# Replacements on a two-helix minibinder against a valyl-tRNA synthetase arm

The target is the tRNA-binding arm domain of a valyl-tRNA synthetase from Ramlibacter; the enzyme family attaches valine to its tRNA. The binder is a 93-residue minibinder.

Target sequence: MSQVPSHPAIEQARSKTDQVQRDLEVASAELGLTHGALERELPPDVKQGDVAWALHQNKVLERKVQQAAEELEEVTELLEQVKGDGA

Starting binder sequence: MKNDDDDDDDDDDDDDEIIKMLKKMMKKIKLVQKQNKLLRLFVVSPKHIPKAVRLLKRVDKITDDDDDIDDDALFEIEDEVDDLLEEIEEEEE

A model of the two together, with the target as the first chain:
């Protein structure tokens, strides 16, 4: 008998949280790649004013997204603790 | 059938926190995707850099407050980025 699945909402929440964490990590990595490519491809005289500002803001957002992924990692760990209690 | 319903069914607070956190993180993902598309314009469509920078400044403004991204501001930014990308696609013909 499968005694099983009394808490599909918890499993769905766990799966969604893990998916969002991975998407945040991918998003942060994409920002880093784009930043590196722009640093290499744009000439120094183009990297002034608004363009330089935009490159800086890309690093700021990249860091905020990395922090968000770390926060979700903690949530994922909490959801794993629930699996034994949810039965 | 006892009156123990309070013990097992009151986990709504935990679910609300998780849902709130997920929505906050999904907003960050949406912003990253739009910012990345805007930054690519610096190389592939330089004539649109002024519009891209204007939108990037709005992204910075709504992320300046670290608590939660305003839903209306996020929607406006996404809509304007999508409109700009459509405009560029139409010009390539």
């Amino acid at each position: 008998m499968s005694q099983v699945p009394s808490h599909p909402a918890i499993e769905q929440a766990r799966s969604k949280t893990d998916q969002v964490q991975r998407d945040l990590e991918v998003a942060s990595a994409e920002l880093g790649l784009t930043h590196g490519a722009l640093e290499r491809e744009l000439p120094p005289d183009v990297k002034q004013g608004d363009v330089a500002w935009a490159l800086h803001q890309n690093k700021v957002l990249e860091r905020k997204v990395q922090q968000a992924a770390e926060e979700l990692e903690e949530v994922t760990e909490l959801l794993e603790q629930v699996k034994g209690d949810g039965a | 059938m006892k009156n123990d319903d309070d013990d097992d069914d009151d986990d709504d607070d935990d679910d609300d926190e998780i849902i709130k956190m997920l929505k906050k993180m999904m907003k960050k993902i949406k912003l990253v995707q739009k910012q990345n598309k805007l930054l690519r314009l610096f190389v592939v469509s330089p004539k649109h850099i002024p519009k891209a920078v204007r939108l990037l400044k709005r992204v910075d403004k709504i992320t300046d407050d670290d608590d939660d991204i305003d839903d209306d501001a996020l929607f406006e930014i996404e809509d304007e980025v999508d409109d700009l990308l459509e405009e560029i696609e139409e010009e390539e013909e």

Every structure and every outcome here is computed; nothing has been measured at the bench.

The site lies almost entirely on helices of the target. Its middle is greasy: Leu24, Ala27, Leu31, Leu38, Leu61, Val65, Ala68 and Leu72, with Val51, Trp53 and Ala54 at one end. Around this run charged and polar residues, including Lys16, Glu41, Asp50, Gln57, Asn58, Lys64 and Glu71.

The binder's helix 1 covers most of that ground in the starting model. Its Leu22, Met25, Ile29, Val32, Leu39 and Phe42 all meet the greasy strip, while Gln35 and Asn36 hydrogen-bond to target Asn58 and Thr34. Helix 2 works mainly around target Trp53, through Leu56, Lys57 and Asp60, and Lys57 also forms a salt bridge with target Asp50. Each candidate below carries one replacement on the best design so far.

## M26R

This candidate ranks level with the starting design, so Met26 stays. Residue 26 is in the first half of helix 1, where Met26 makes only light contact with target Lys16 and Val20. Arg26 rests against Val20 more firmly, but brings its positive charge close to that of Lys16. The better contact and the repulsion may roughly cancel.

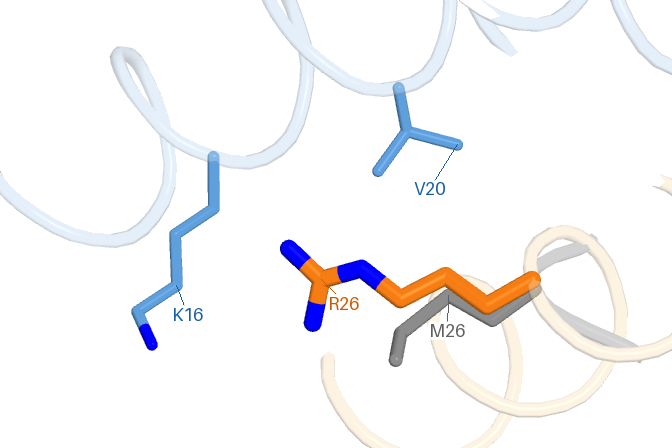
Close-up of M26R, with target residues Lys16 and Val20; the old side chain is gray, the new one orange and the target blue. These views use one predicted model apiece and draw its polar contacts as dashes; a bond that most other predictions lack is treated as absent in the text.

## V43L

The modelled interaction gets much stronger, and Leu43 is carried forward. Position 43 is near the end of helix 1. Val43 only grazes target Leu38 and Glu41, whereas Leu43 sits against Ala37, Leu38 and Leu42. The likely reason is size: the longer greasy side chain reaches a greasy patch that valine mostly misses. Val32 loses its contact with Val65 in the new model, evidently at little cost.

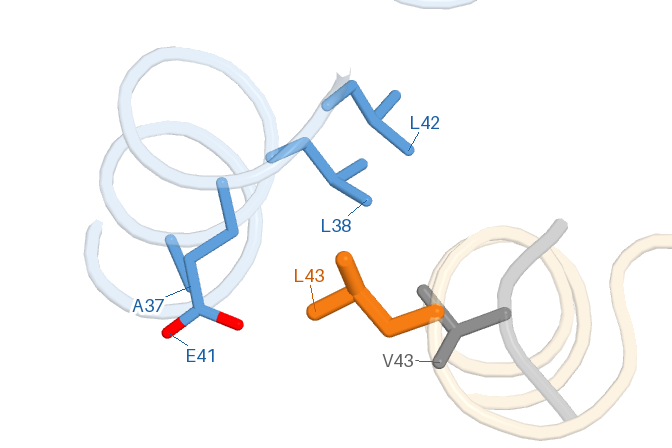
Close-up of V43L, with target residues Ala37, Leu38, Glu41 and Leu42.

## M25Y

This candidate outperforms the best design so far in silico, by a plain margin, and Tyr25 joins Leu43. Residue 25 is in the first half of helix 1. Met25 lies on target Ala68 and Leu72; Tyr25 keeps both, adds Leu24 and hydrogen-bonds to Glu71. A side chain that is partly polar may suit this mixed spot better than a wholly greasy one, though the model cannot say how much each new contact matters.

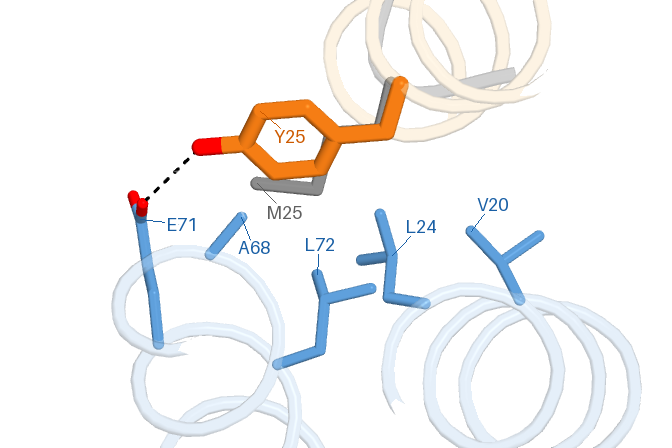
Close-up of M25Y, with target residues Val20, Leu24, Ala68, Glu71 and Leu72.

## Y25E

Nothing much changes in the ranking, and Tyr25 stays. Glu25 keeps only the contact with target Leu72. It gives up Leu24, Ala68 and the hydrogen bond to Glu71, and places a negative charge near that same glutamate. On charge and lost contact one would expect a penalty, so the contacts do not explain the tie. They do suggest that the tyrosine's hydrogen bond is not essential to the predicted ranking.

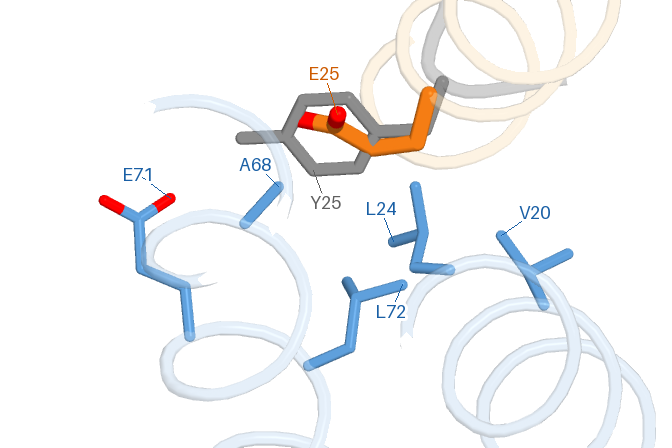
Close-up of Y25E, with target residues Val20, Leu24, Ala68, Glu71 and Leu72.

## L56I

The two designs come out about even, and Leu56 stays. Position 56 is in the middle of helix 2, where leucine leans on target Trp53. Ile56 does the same, which fits the result: the two side chains are equally greasy and nearly equal in size. Gln35, over on helix 1, loses its hydrogen bond to target Asn58 in this model, without a visible effect on the ranking.

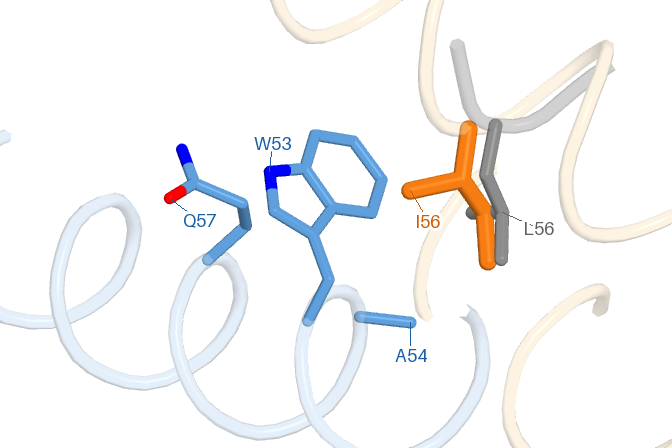
Close-up of L56I, with target residues Trp53, Ala54 and Gln57.

## D65S

Again the ranking barely moves, and Asp65 stays. This residue is in the loop after helix 2, and neither the aspartate nor the serine has a steady contact with the target. Removing a negative charge that touches nothing probably has little to act on here.

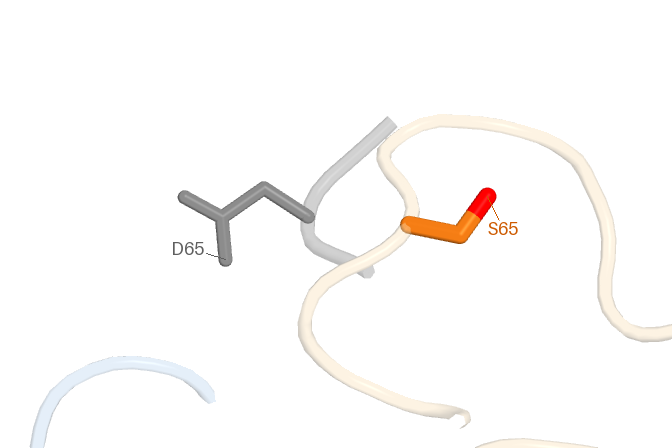
Close-up of D65S, with the old binder laid onto the new pose and no target residue near enough to be drawn.

## K28L

Here the modelled interaction gets stronger, by a plain margin, and Leu28 is carried forward with Leu43 and Tyr25. Residue 28 is near the middle of helix 1. In the best design so far Lys28 has no steady partner; Leu28 settles on target Val65. A greasy side chain probably suits this greasy neighbour better than a charged one. Thr63 on helix 2 also picks up target Leu61, so the benefit may not all arise at position 28.

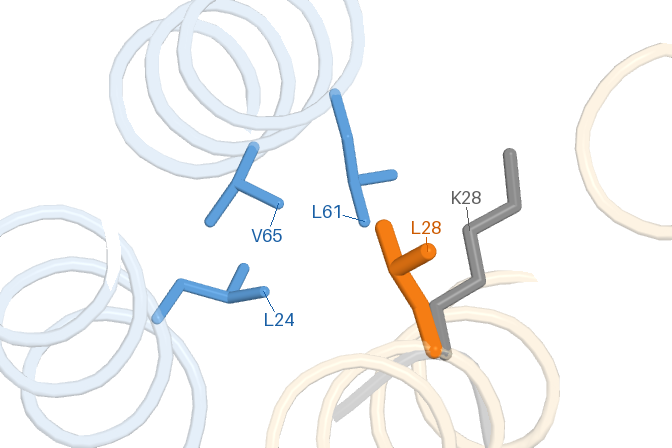
Close-up of K28L, with target residues Leu24, Leu61 and Val65.

## V59A

This candidate holds level, and Val59 stays. On helix 2, Val59 makes slight contact with target Gln57, and Ala59 makes none. Several helix 1 contacts rearrange: Leu28 leaves Val65 while Val32 reaches it, and Gln35 loses its hydrogen bond to Asn58 while Arg40 gains one to Thr34. Shortening a side chain that does so little likely costs little.

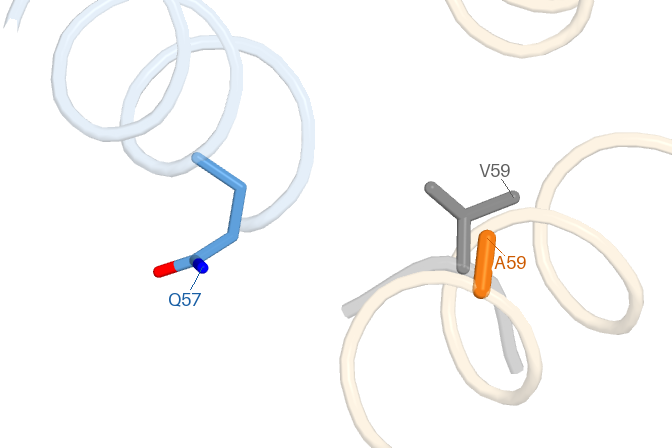
Close-up of V59A, with target residue Gln57.

## L28I

The ranking is about the same, and Leu28 stays. Ile28 is just as greasy but only grazes target Val65, where Leu28 has a fuller contact, and Gln35 drops its contact with Leu61. Greasy character at position 28 may therefore matter more to the prediction than the exact shape of the side chain.

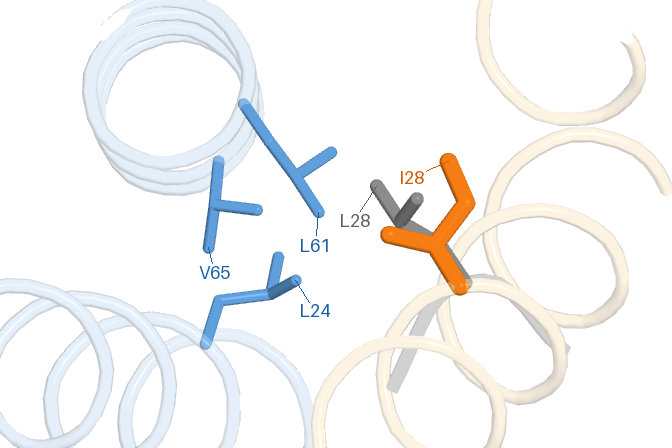
Close-up of L28I, with target residues Leu24, Leu61 and Val65.

## K57L

This candidate neither gains nor loses appreciably, and Lys57 stays. On helix 2, Lys57 pairs with target Asp50 and also lies along Trp53. Leu57 gives up the salt bridge but keeps the tryptophan. The shared contact with Trp53 may be enough to hold the ranking, with the salt bridge adding little in the model.

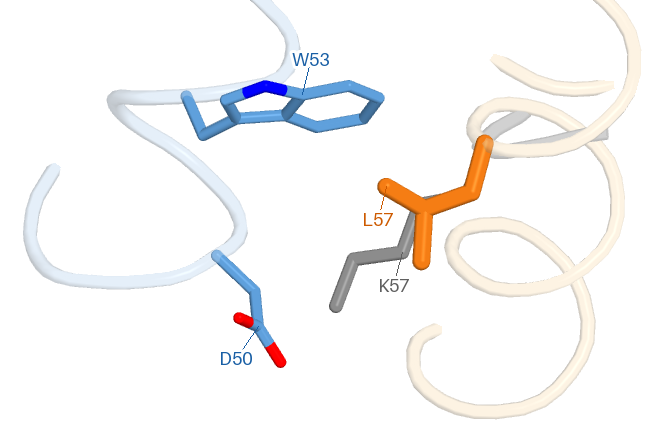
Close-up of K57L, with target residues Asp50 and Trp53.

## L56P

The modelled interaction gets much weaker, and Leu56 stays. Pro56 loses target Trp53 and instead touches Ala54 and Gln57, with a hydrogen bond from the binder's backbone to Gln57. On helix 1, Gln35 loses Leu61 and Leu39 loses Thr34 and Leu38. Proline is a poor fit inside a helix, so the likeliest cause is a disturbed helix 2 rather than any single lost contact.

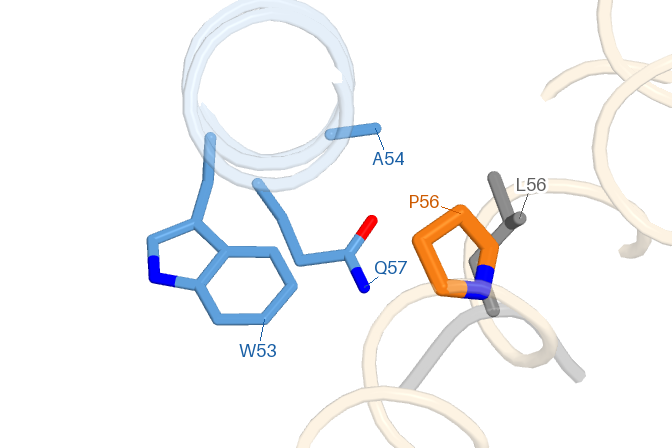
Close-up of L56P, with target residues Trp53, Ala54 and Gln57.

## V32F

This candidate underperforms the best design so far in silico, by a plain margin, and Val32 stays. Position 32 is in the middle of helix 1, and Val32 sits among target Ala27, Leu31 and Leu61. Phe32 keeps the two leucines and gains Val65, but leaves Ala27. Meanwhile Leu28 loses Val65, Leu39 loses Thr34 and Leu43 loses Glu41. The larger ring is probably too bulky for this central spot and unsettles its neighbours.

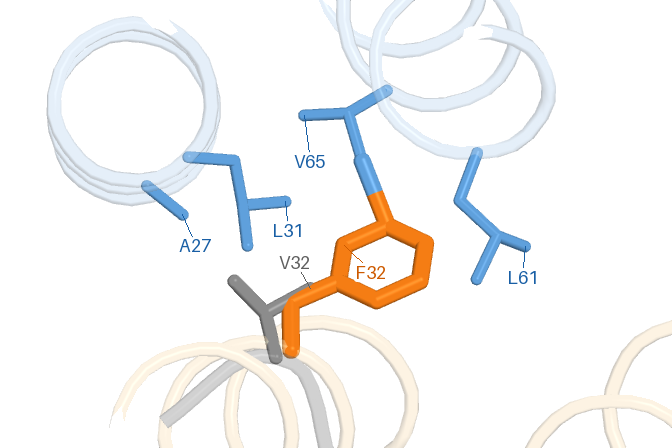
Close-up of V32F, with target residues Ala27, Leu31, Leu61 and Val65.

## R40Y

No clear difference emerges, and Arg40 stays. Late in helix 1, both Arg40 and Tyr40 make only passing contact with target Thr34. Asp60 gains a hydrogen bond to Gln57 in this model, but the ranking does not respond. A side chain with so slight a role probably leaves room for change.

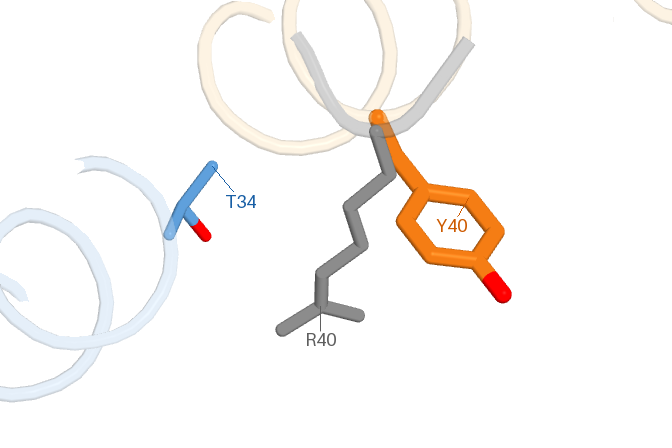
Close-up of R40Y, with target residue Thr34.

## L39K

This candidate ties with the best design so far, and Leu39 stays. In the second half of helix 1, Leu39 rests on target Thr34, Leu38 and Asn58. Lys39 keeps only Asn58 of these, but hydrogen-bonds to both Gln57 and Asn58. The new polar contacts may make up for the lost greasy ones, even though Leu28, Val32 and Gln35 each lose a contact as well.

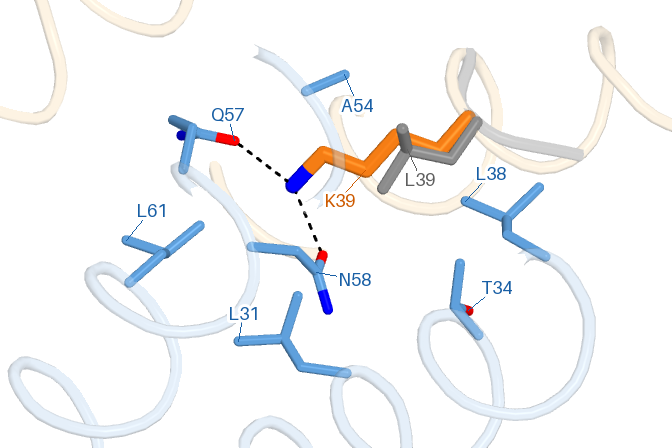
Close-up of L39K, with target residues Leu31, Thr34, Leu38, Ala54, Gln57, Asn58 and Leu61.

## N36W

The predicted ranking stays put, and so does Asn36. On helix 1, Asn36 touches target Glu30 and Leu31 and hydrogen-bonds to Thr34. Trp36 instead hydrogen-bonds to Glu30 and lies against Glu30 and Thr34. One set of mixed contacts replaces another, which may be why the large change in size has so little effect.

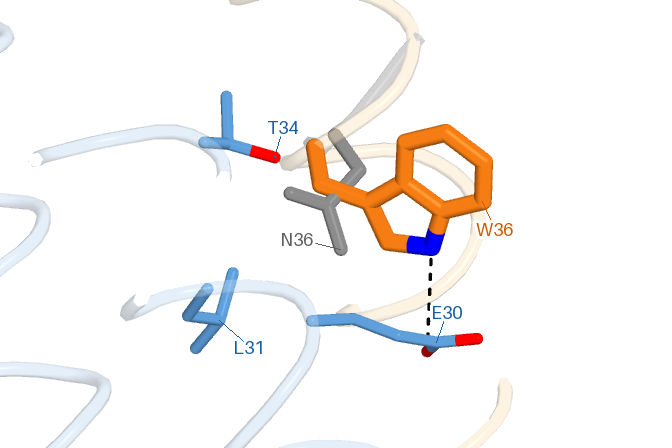
Close-up of N36W, with target residues Glu30, Leu31 and Thr34.

## L39W

The modelled interaction becomes far weaker, and Leu39 stays. Trp39 actually touches more of the target than Leu39 does: it keeps Thr34, Leu38 and Asn58, adds Ala54 and Leu55, and hydrogen-bonds to Asn58. But Phe42 loses Leu38 and Leu42, and Gln35 loses Leu61. The probable cause is bulk, with the tryptophan crowding out contacts made by its neighbours.

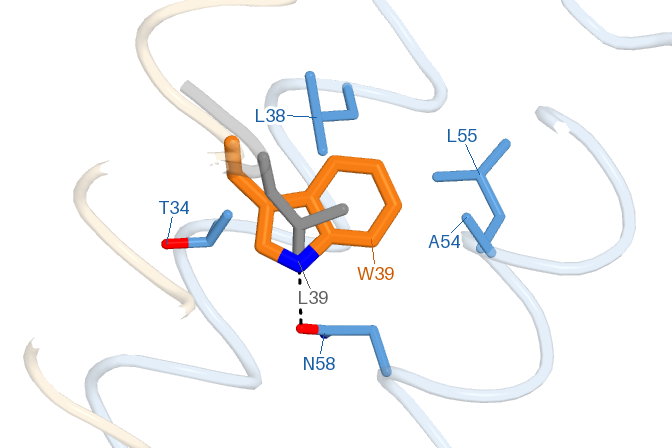
Close-up of L39W, with target residues Thr34, Leu38, Ala54, Leu55 and Asn58.

## F42V

This candidate ranks plainly worse, and Phe42 stays. Near the end of helix 1, Phe42 spans target Leu38, Leu42, Val51 and Ala54. Val42 reaches only Leu38 and Val51. Both side chains are greasy, so the likely difference is size: valine is too small to cover the whole patch.

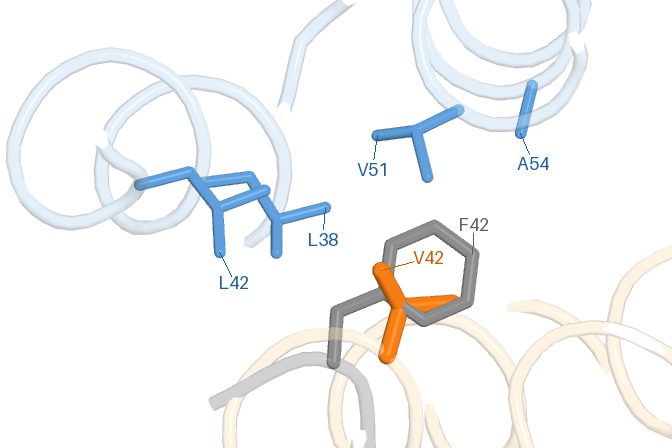
Close-up of F42V, with target residues Leu38, Leu42, Val51 and Ala54.

## D60T

There is little to separate the two designs, and Asp60 stays. On helix 2, Asp60 lies against target Trp53 and Gln57, and Thr60 meets the same pair. With the contacts preserved, losing the negative charge appears to matter little.

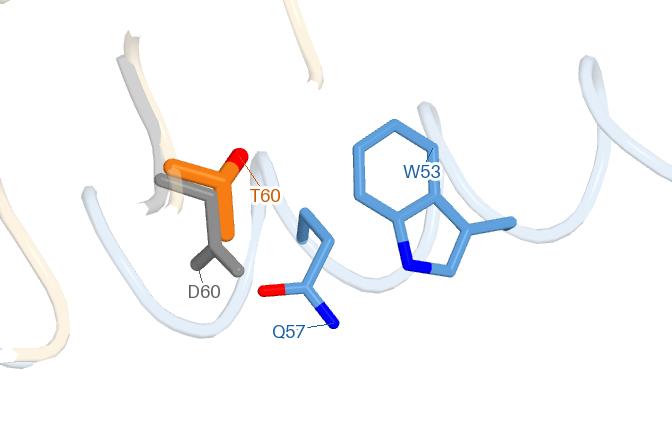
Close-up of D60T, with target residues Trp53 and Gln57.

## Y25T

This candidate performs on a par with the best design so far, and Tyr25 stays. Thr25 touches target Val20 and Leu24, but loses Ala68, Leu72 and the hydrogen bond to Glu71. Leu22, Leu39 and Leu43 each lose a contact too. Such a thinned interface might be expected to rank lower, and the contacts do not show why it doesn't.

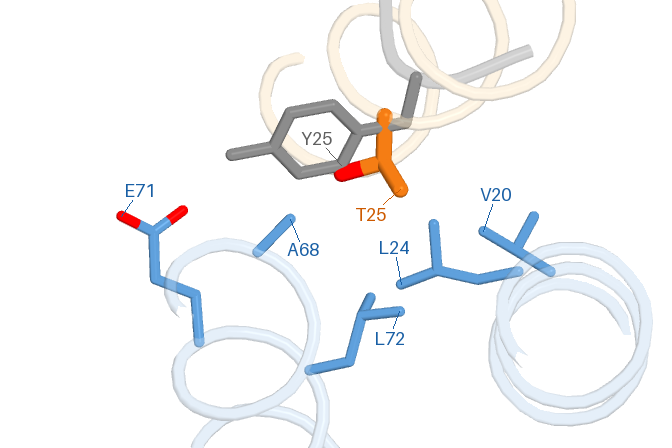
Close-up of Y25T, with target residues Val20, Leu24, Ala68, Glu71 and Leu72.

## The final design

The overall best is the design carrying V43L, M25Y and K28L. It ranks far better in silico than the starting design, and its interface is modelled with confidence.

Final binder sequence: MKNDDDDDDDDDDDDDEIIKMLKKYMKLIKLVQKQNKLLRLFLVSPKHIPKAVRLLKRVDKITDDDDDIDDDALFEIEDEVDDLLEEIEEEEE

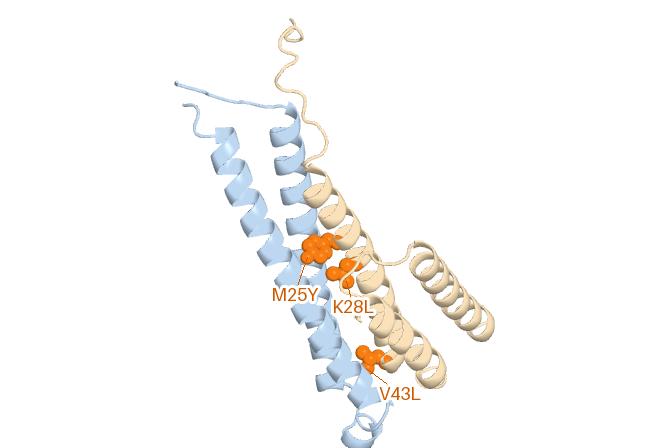
The whole final complex, with the target pale blue, the binder pale orange and the side chains that differ from the start shown as orange spheres.

## What this target wants from a binder

The predictions favor a greasy face along helix 1, with each side chain sized to its place. Near the helix's end, position 43 wants leucine rather than valine against target Ala37, Leu38 and Leu42, and position 42 wants the breadth of phenylalanine. In the middle, position 32 favors compact valine over phenylalanine. Position 28 prefers leucine to lysine near Val65, and isoleucine does about as well.

Position 39 accepts leucine or lysine but not tryptophan, a reminder that a side chain can touch more of the target and still spoil the predicted interface. At position 25, tyrosine improves on methionine, yet glutamate and threonine match it; a partly polar or polar side chain seems welcome there, for reasons the contacts leave open.

On helix 2, position 56 needs a greasy side chain that keeps the helix intact against Trp53: leucine or isoleucine, not proline. The particular replacements tried at positions 26, 36, 40, 57, 59, 60 and 65 change little, so these are reasonable places to adjust other properties, with each change modelled again.

The things to avoid, then, are excess bulk in the middle of helix 1, undersized side chains near its end, and proline within helix 2. Whether any of these designs binds in reality remains to be tested.